# A nanobody against a Sphingomonadaceae toxin

The surface this nanobody covers is largely helical, with a neighbouring strand and the chain's N-terminus at one edge. It belongs to a toxin from Sphingomonadaceae, possibly one domain of a larger protein. All structures here are modelled, so every effect on binding is a prediction rather than a measurement.

Target: MTSIAFAPGARNDLIDIWSYTFDHWGVEQADAYTADIHAALHAAADQSPKAQSINMVRAGYWRIRTGSHICYFTRADKDIIVMRILHERMDAASIL

Starting nanobody: EVQLVESGGGLVRAGGSLRLSCAASLRPDDFLFATFGWFRQDPGKEREFVAAINSLTGRTSYPDSVKGRFTISKDNARNAVYLQMNNLKPEDTAVYYCAVRVLLLGNLGTYDYWGQGTQVTVSS

This is the structural model for those sequences.
């Protein structure tokens, strides 16, 4: 069975994304957007070709885009650990 | 299959307190992307919303009838949600149900799974 875990940084990123979306567009959009993130992470755990290895930025890391955000994660067999969820305009190399 | 099991109901005198528990059989990531609610129902009446908590953010919501007296909380490690009920009144007498909405299921605005209920009786 595939599992998805969230490191503290990624959990905080999710809270910030939900809250920002809620403040600007309300609860339905915040829920829908975070559900899309969750769905993308399941796709990544299922080996979606949309998940991209980024070893040259940080060894062992992968990324998958959803909306205006990019989820950064590591793999262990079929399990993934989400490390950060950053806006597409952020400098991931300086943050990771 | 998601299962919700309530406990902690019982008989209490007006002014007293009870703490309800709801154990959820959710995967840890589904628990994170969920909203939990407590509802109550008198015989012959419609279910009344009592409290909700967004599992991710901890944001809570209450109707005026219980605000300041009831507190919903969660325990991620135990996959559990609680309802602390203080200063209970006879009108709080009802069957209390735990419910959960799992966002990934796509049924936004409605609760997907419900517990069997636990009786709370407040005597004068």
């Amino acid at each position: 069975m595939t599992s998805i875990a969230f490191a503290p940084g990624a959990r905080n990123d999710l809270i910030d994304i939900w809250s920002y979306t809620f403040d600007h567009w309300g609860v339905e959009q915040a829920d829908a957007y975070t559900a899309d993130i969750h769905a993308a992470l399941h796709a990544a755990a299922d080996q979606s070709p949309k998940a991209q290895s980024i070893n040259m930025v940080r060894a062992g890391y992968w990324r998958i885009r959803t909306g205006s955000h990019i989820c950064y994660f590591t793999r262990a067999d079929k399990d993934i650990i989400v490390m950060r969820i950053l806006h597409e305009r952020m400098d991931a190399a300086s943050i990771l | 299959e998601v299962q919700l099991v309530e406990s902690g109901g019982g008989l209490v005198r007006a002014g007293g307190s009870l703490r309800l528990s709801c154990a959820a059989s959710l995967r840890p990531d589904d628990f994170l992307f969920a909203t939990f609610g407590w509802f109550r129902q008198d015989p012959g009446k419609e279910r009344e919303f009592v409290a909700a908590i967004n599992s991710l953010t901890g944001r809570t919501s209450y109707p005026d009838s219980v605000k300041g007296r009831f507190t919903i909380s969660k325990d991620n490690a135990r996959n559990a949600v609680y309802l602390q009920m203080n200063n209970l009144k006879p009108e709080d007498t009802a069957v209390y149900y735990c419910a959960v909405r799992v966002l990934l299921l796509g049924n936004l605005g409605t609760y997907d799974y419900w517990g069997q209920g636990t009786q709370v009786t407040v005597s004068s």

Numbering runs sequentially along each chain, without an antibody scheme. Edits are always in the binder, and each variant is built on and compared with the working design, the best so far.

## The three binding loops

D29L + F33L changes CDR1, and the modelled interface deteriorates sharply. Binder Asp29 originally packs on target Ile4 and hydrogen-bonds to His38 and His42, while binder Phe33 lies against target Phe6, Leu14, Thr34 and His38. The variant has no reliable pose. Leucine cannot supply those hydrogen bonds, but the pair leaves the cause open.

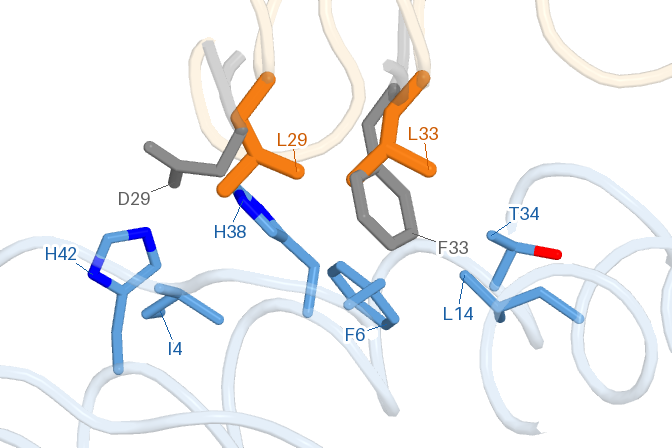
D29L + F33L near target Ile4, Phe6, His38 and His42, with old side chains gray, new ones orange and target residues blue. Only one of the repeated predictions is pictured each time, with dashes for its possible hydrogen bonds; some don't hold up in repeat predictions, and the text doesn't count them.

With L56F + L104I, the modelled interface deteriorates severely. Beforehand, Leu56 in CDR2 meets a hydrophobic patch of target Leu14, Ile15 and Trp18, and Leu104 in CDR3 touches target His38 and Ala39. The replacements stay hydrophobic but change shape, which may spoil the fit. No dependable placement emerges to show how.

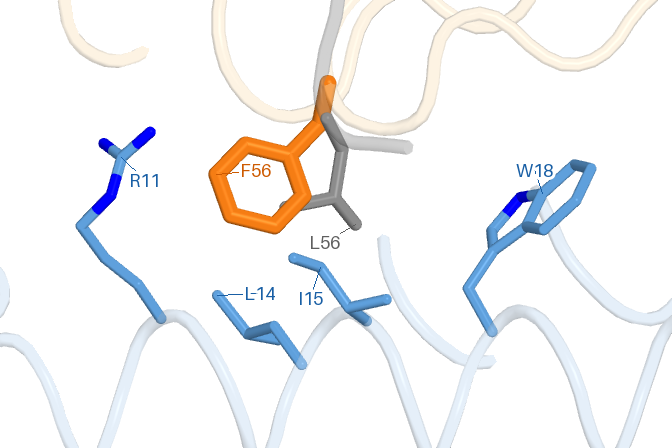
L56F beside target Leu14, Ile15 and Trp18.

S55T + L108V improves the modelled interface greatly. Position 55 in CDR2 makes no stable target contact with either residue. In CDR3, Leu108 only grazes target Glu28, whereas Val108 rests against it. The shorter side chain may seat better, though threonine could also help by shaping its loop. Both edits enter the working design.

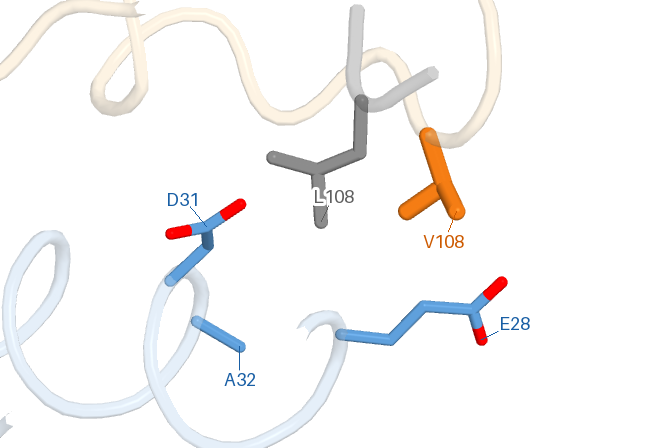
L108V with target Glu28, Asp31 and Ala32.

## Around the target histidines

After L104R, the modelled interface improves. Binder Leu104, by now touching only target Ala39, gives way to an arginine that lies along target His38 and His42 and hydrogen-bonds to His42. Binder Arg27 meanwhile trades its hydrogen bond to target His42 for one to the Thr2 backbone. Arginine's reach and polar tip plausibly suit this spot, and the edit is kept.

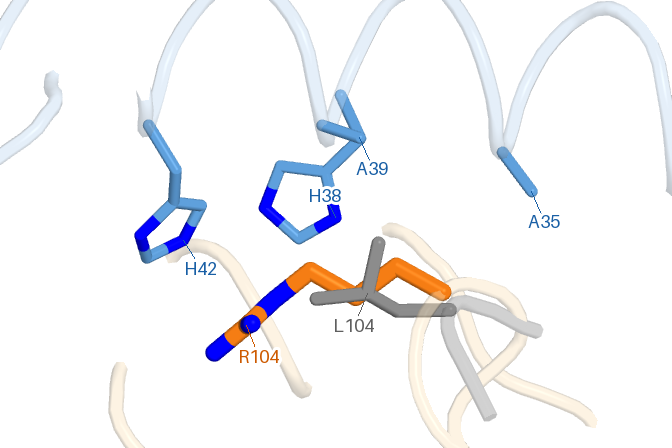
L104R among target Ala35, His38, Ala39 and His42.

T55S + R104S brings a large deterioration of the modelled interface. Binder position 55 still has no steady partner, and Ser104 loses all of arginine's hold on the target histidines. Serine is probably too short, although removing Thr55 may contribute too.

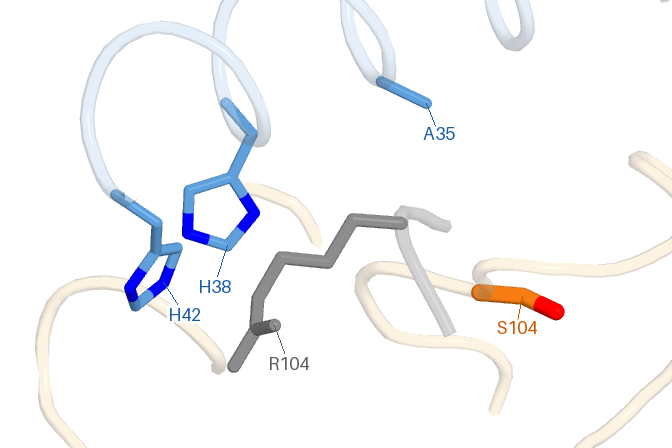
R104S near target Ala35, His38 and His42.

F33L alone leaves the modelled interface essentially unchanged. Binder Leu33 keeps target Leu14, Thr34 and His38 but loses Phe6. Elsewhere, binder Leu103 gains target Thr34, and binder Leu56 loses target Trp18. An aromatic ring seems dispensable at 33, which casts suspicion on D29L in the earlier pair. The working design retains Phe33.

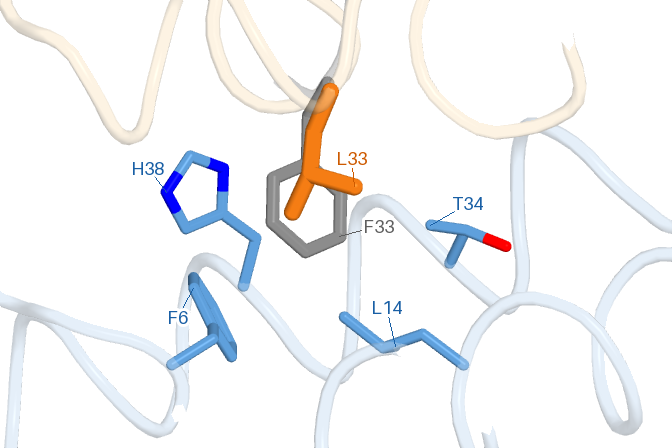
F33L with target Phe6, Leu14, Thr34 and His38.

Under R27L + D30K, the modelled interface deteriorates markedly. Binder Arg27 had bonded to the target Thr2 backbone and leaned on His42; Leu27 holds neither. Binder Asp30 brushed both target histidines, and Lys30 brushes only His38. Binder Arg104 also loses both histidines, so the lost arginine or the reversed charge may disturb a shared polar network.

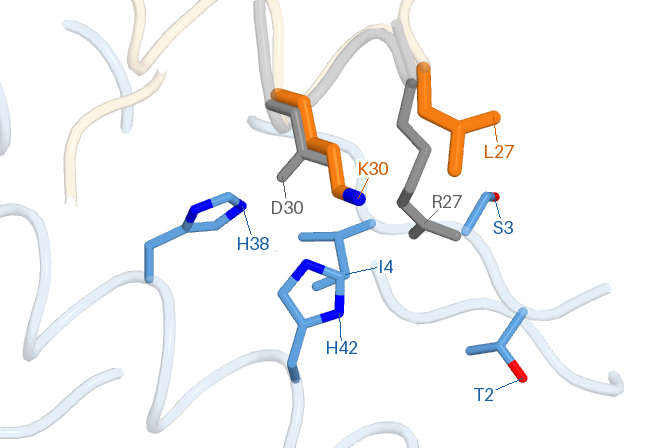
R27L + D30K near target Thr2, Ile4, His38 and His42.

R27Y + D29G makes the modelled interface deteriorate steeply. Binder Tyr27 rests on target Met1 in place of arginine's Thr2 and His42 contacts. Gly29, lacking a side chain, gives up aspartate's hydrogen bonds and only skims target Ile4, Phe6 and His38. Binder Asp30 takes over bonding to both histidines, apparently without making up the loss.

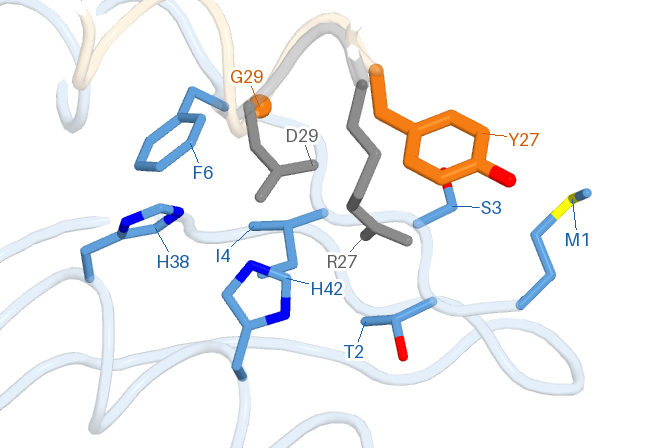
R27Y + D29G with target Met1, Thr2, Ile4, His38 and His42.

For D29P + R104N, the modelled interface deteriorates heavily. Both original residues hydrogen-bond to target His42, and binder Asp29 also bonds to His38. Proline removes a carboxylate and constrains the backbone, while asparagine shortens the reach from CDR3. The pose is too uncertain to assign new contacts.

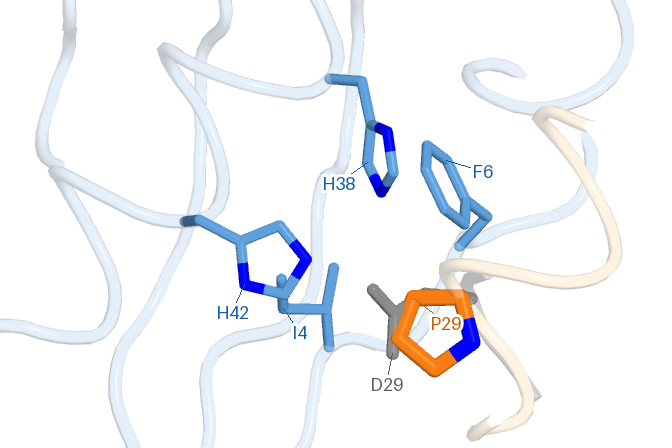
D29P near target Ile4, Phe6, His38 and His42.

## Target Trp18 and Asp31

N54M + T57G alters CDR2, and the modelled interface deteriorates substantially. Binder Asn54 lightly touches target Trp18 and Asp31, whereas Met54 packs against Trp18 and Val27. Replacing binder Thr57 with glycine nearly removes that position's contact with Trp18. Lost packing, extra flexibility or the loss of a polar group near Asp31 could each outweigh methionine's added contact.

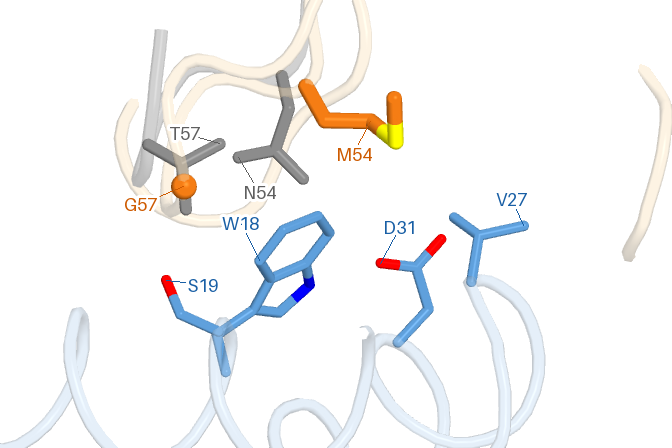
N54M + T57G around target Trp18, Val27 and Asp31.

The pair L103W + R104N causes the modelled interface to deteriorate strongly. Binder Leu103 touches target Asp31, and tryptophan extends this to Trp18 and Thr34. Binder Asn104 touches and hydrogen-bonds to target His38 but loses His42, while binder Arg27 loses its bond to target Thr2. A bulky ring can add contacts yet displace its neighbours, though either edit may be responsible here.

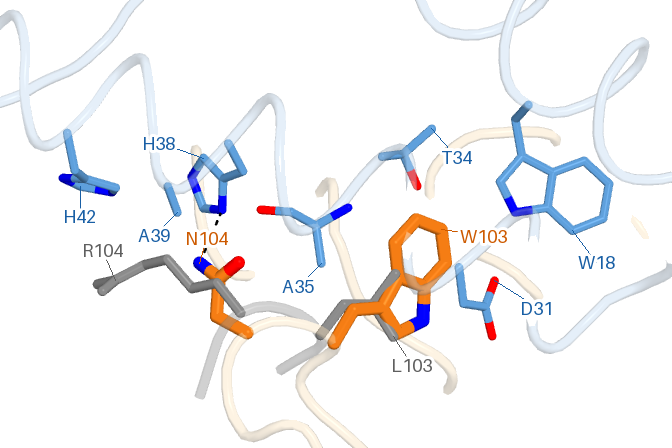
L103W + R104N with target Trp18, Asp31, Thr34, His38 and His42.

With L103H + R104L, the modelled interface improves. Binder His103 sits against target Asp31 as leucine did, and Leu104 returns to target Ala39, giving up arginine's histidine contacts. Both edits are carried forward.

This variant differs only by His103 from the earlier Leu104 design that L104R surpassed, so histidine appears helpful in that background. The contacts alone do not explain why, but a polar ring may suit a carboxylate neighbour better than leucine does.

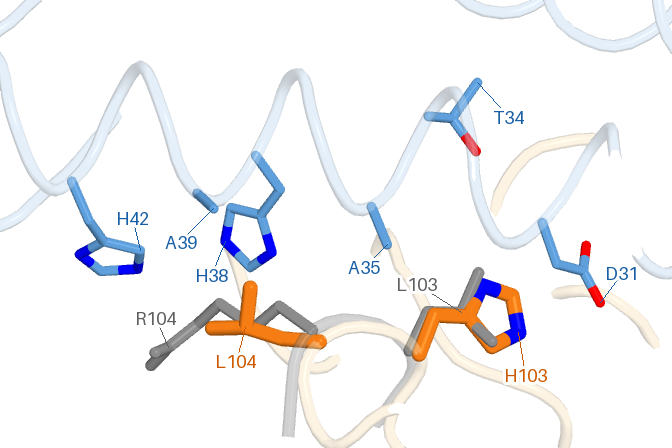
L103H + R104L near target Asp31, His38, Ala39 and His42.

T57D follows, and the modelled interface deteriorates sharply. Binder Asp57 still contacts target Trp18, as threonine did. The likely cost is chemical: a carboxylate is hard to strip of water, and an aromatic surface offers little in return.

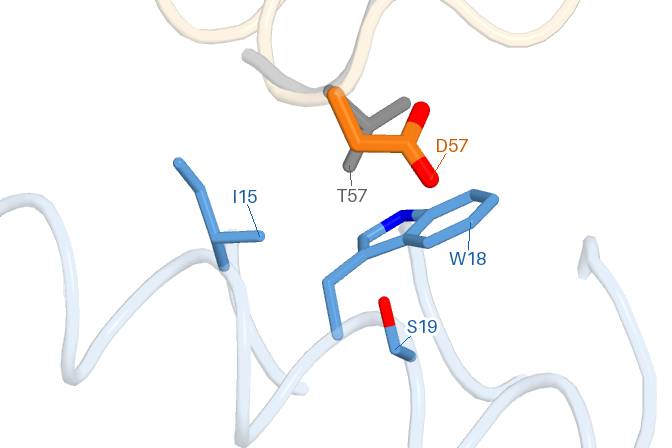
T57D beside target Ile15, Trp18 and Ser19.

T57H also makes the modelled interface deteriorate, though less drastically. Contact with target Trp18 again survives, so it cannot explain the result. Threonine's compact, branched shape may fit better than a larger ring, and it stays.

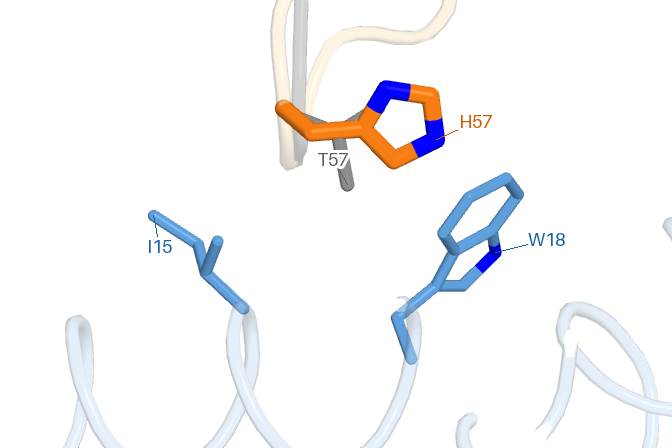
T57H beside target Ile15 and Trp18.

R59K leaves the modelled interface about the same. Like arginine, binder Lys59 lies against target Trp18 and Phe22, and binder Leu32 gains a contact with target Arg11. Either long, positive side chain seems suited to these aromatic rings. The working design keeps Arg59.

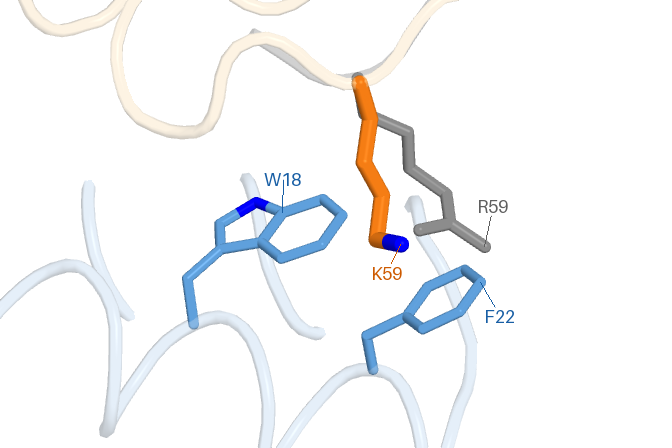
R59K against target Trp18 and Phe22.

## Between target strand and helix

With D29N, the modelled interface deteriorates greatly. Binder Asn29 preserves the packing on target Ile4 and His38, but exchanges the hydrogen bonds to His38 and His42 for one to the Ile4 backbone. Because the two side chains are almost the same size, this points to the carboxylate itself as what the histidine pair favors.

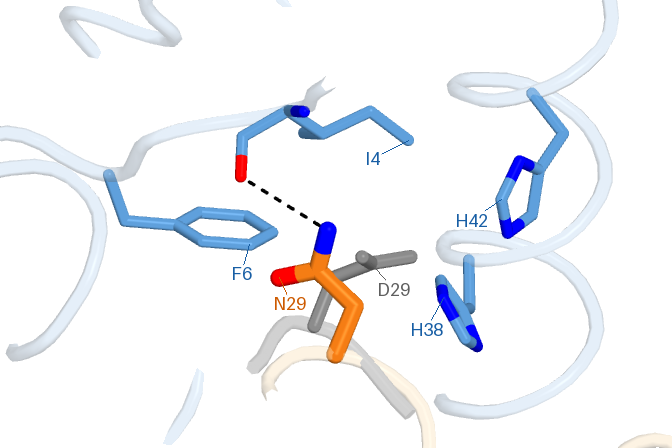
D29N with target Ile4, Phe6, His38 and His42.

## What the target asks of a binder

The best design overall carries S55T + L103H + L108V. Its modelled interface is greatly improved over the start and is confidently predicted.

Final nanobody: EVQLVESGGGLVRAGGSLRLSCAASLRPDDFLFATFGWFRQDPGKEREFVAAINTLTGRTSYPDSVKGRFTISKDNARNAVYLQMNNLKPEDTAVYYCAVRVHLLGNVGTYDYWGQGTQVTVSS

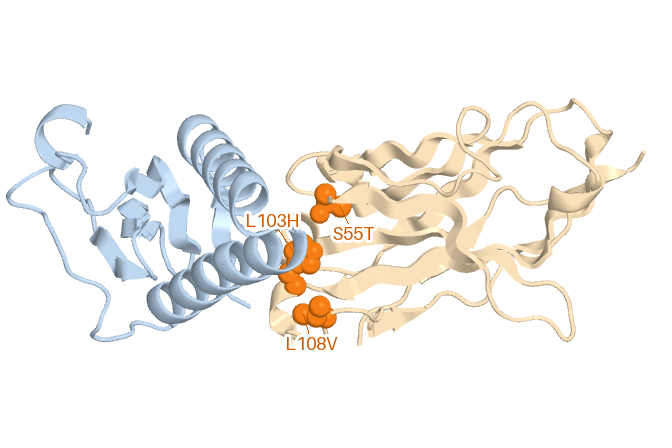
The whole final complex, with the target pale blue, the binder pale orange and side chains that differ from the start as orange spheres.

In CDR1, the predictions favor aspartate at 29, bonding to target His38 and His42. Position 33 accepts phenylalanine or leucine against target Leu14, Thr34 and His38, and binder Leu32 covers target Phe6. Binder Arg27, now resting on target Met1, is worth keeping, although it was only replaced in pairs.

In CDR2, they favor covering target Trp18 with binder Leu56, a compact, uncharged Thr57, and arginine or lysine at 59. Around target Asp31, the final model places polar binder groups: a hydrogen bond from Asn54, a salt bridge from Arg101 and the ring of His103. Binder position 104 accommodates leucine on target Ala39 or, alongside Leu103, arginine reaching the histidines. Binder Val108, against target Glu28, is favored together with Thr55.

The predictions argue against removing the carboxylate at binder position 29 or placing aspartate or histidine at 57. Short polar residues at 104 and larger aromatic ones at 56 or 103 also look unpromising, though that evidence comes only from paired edits.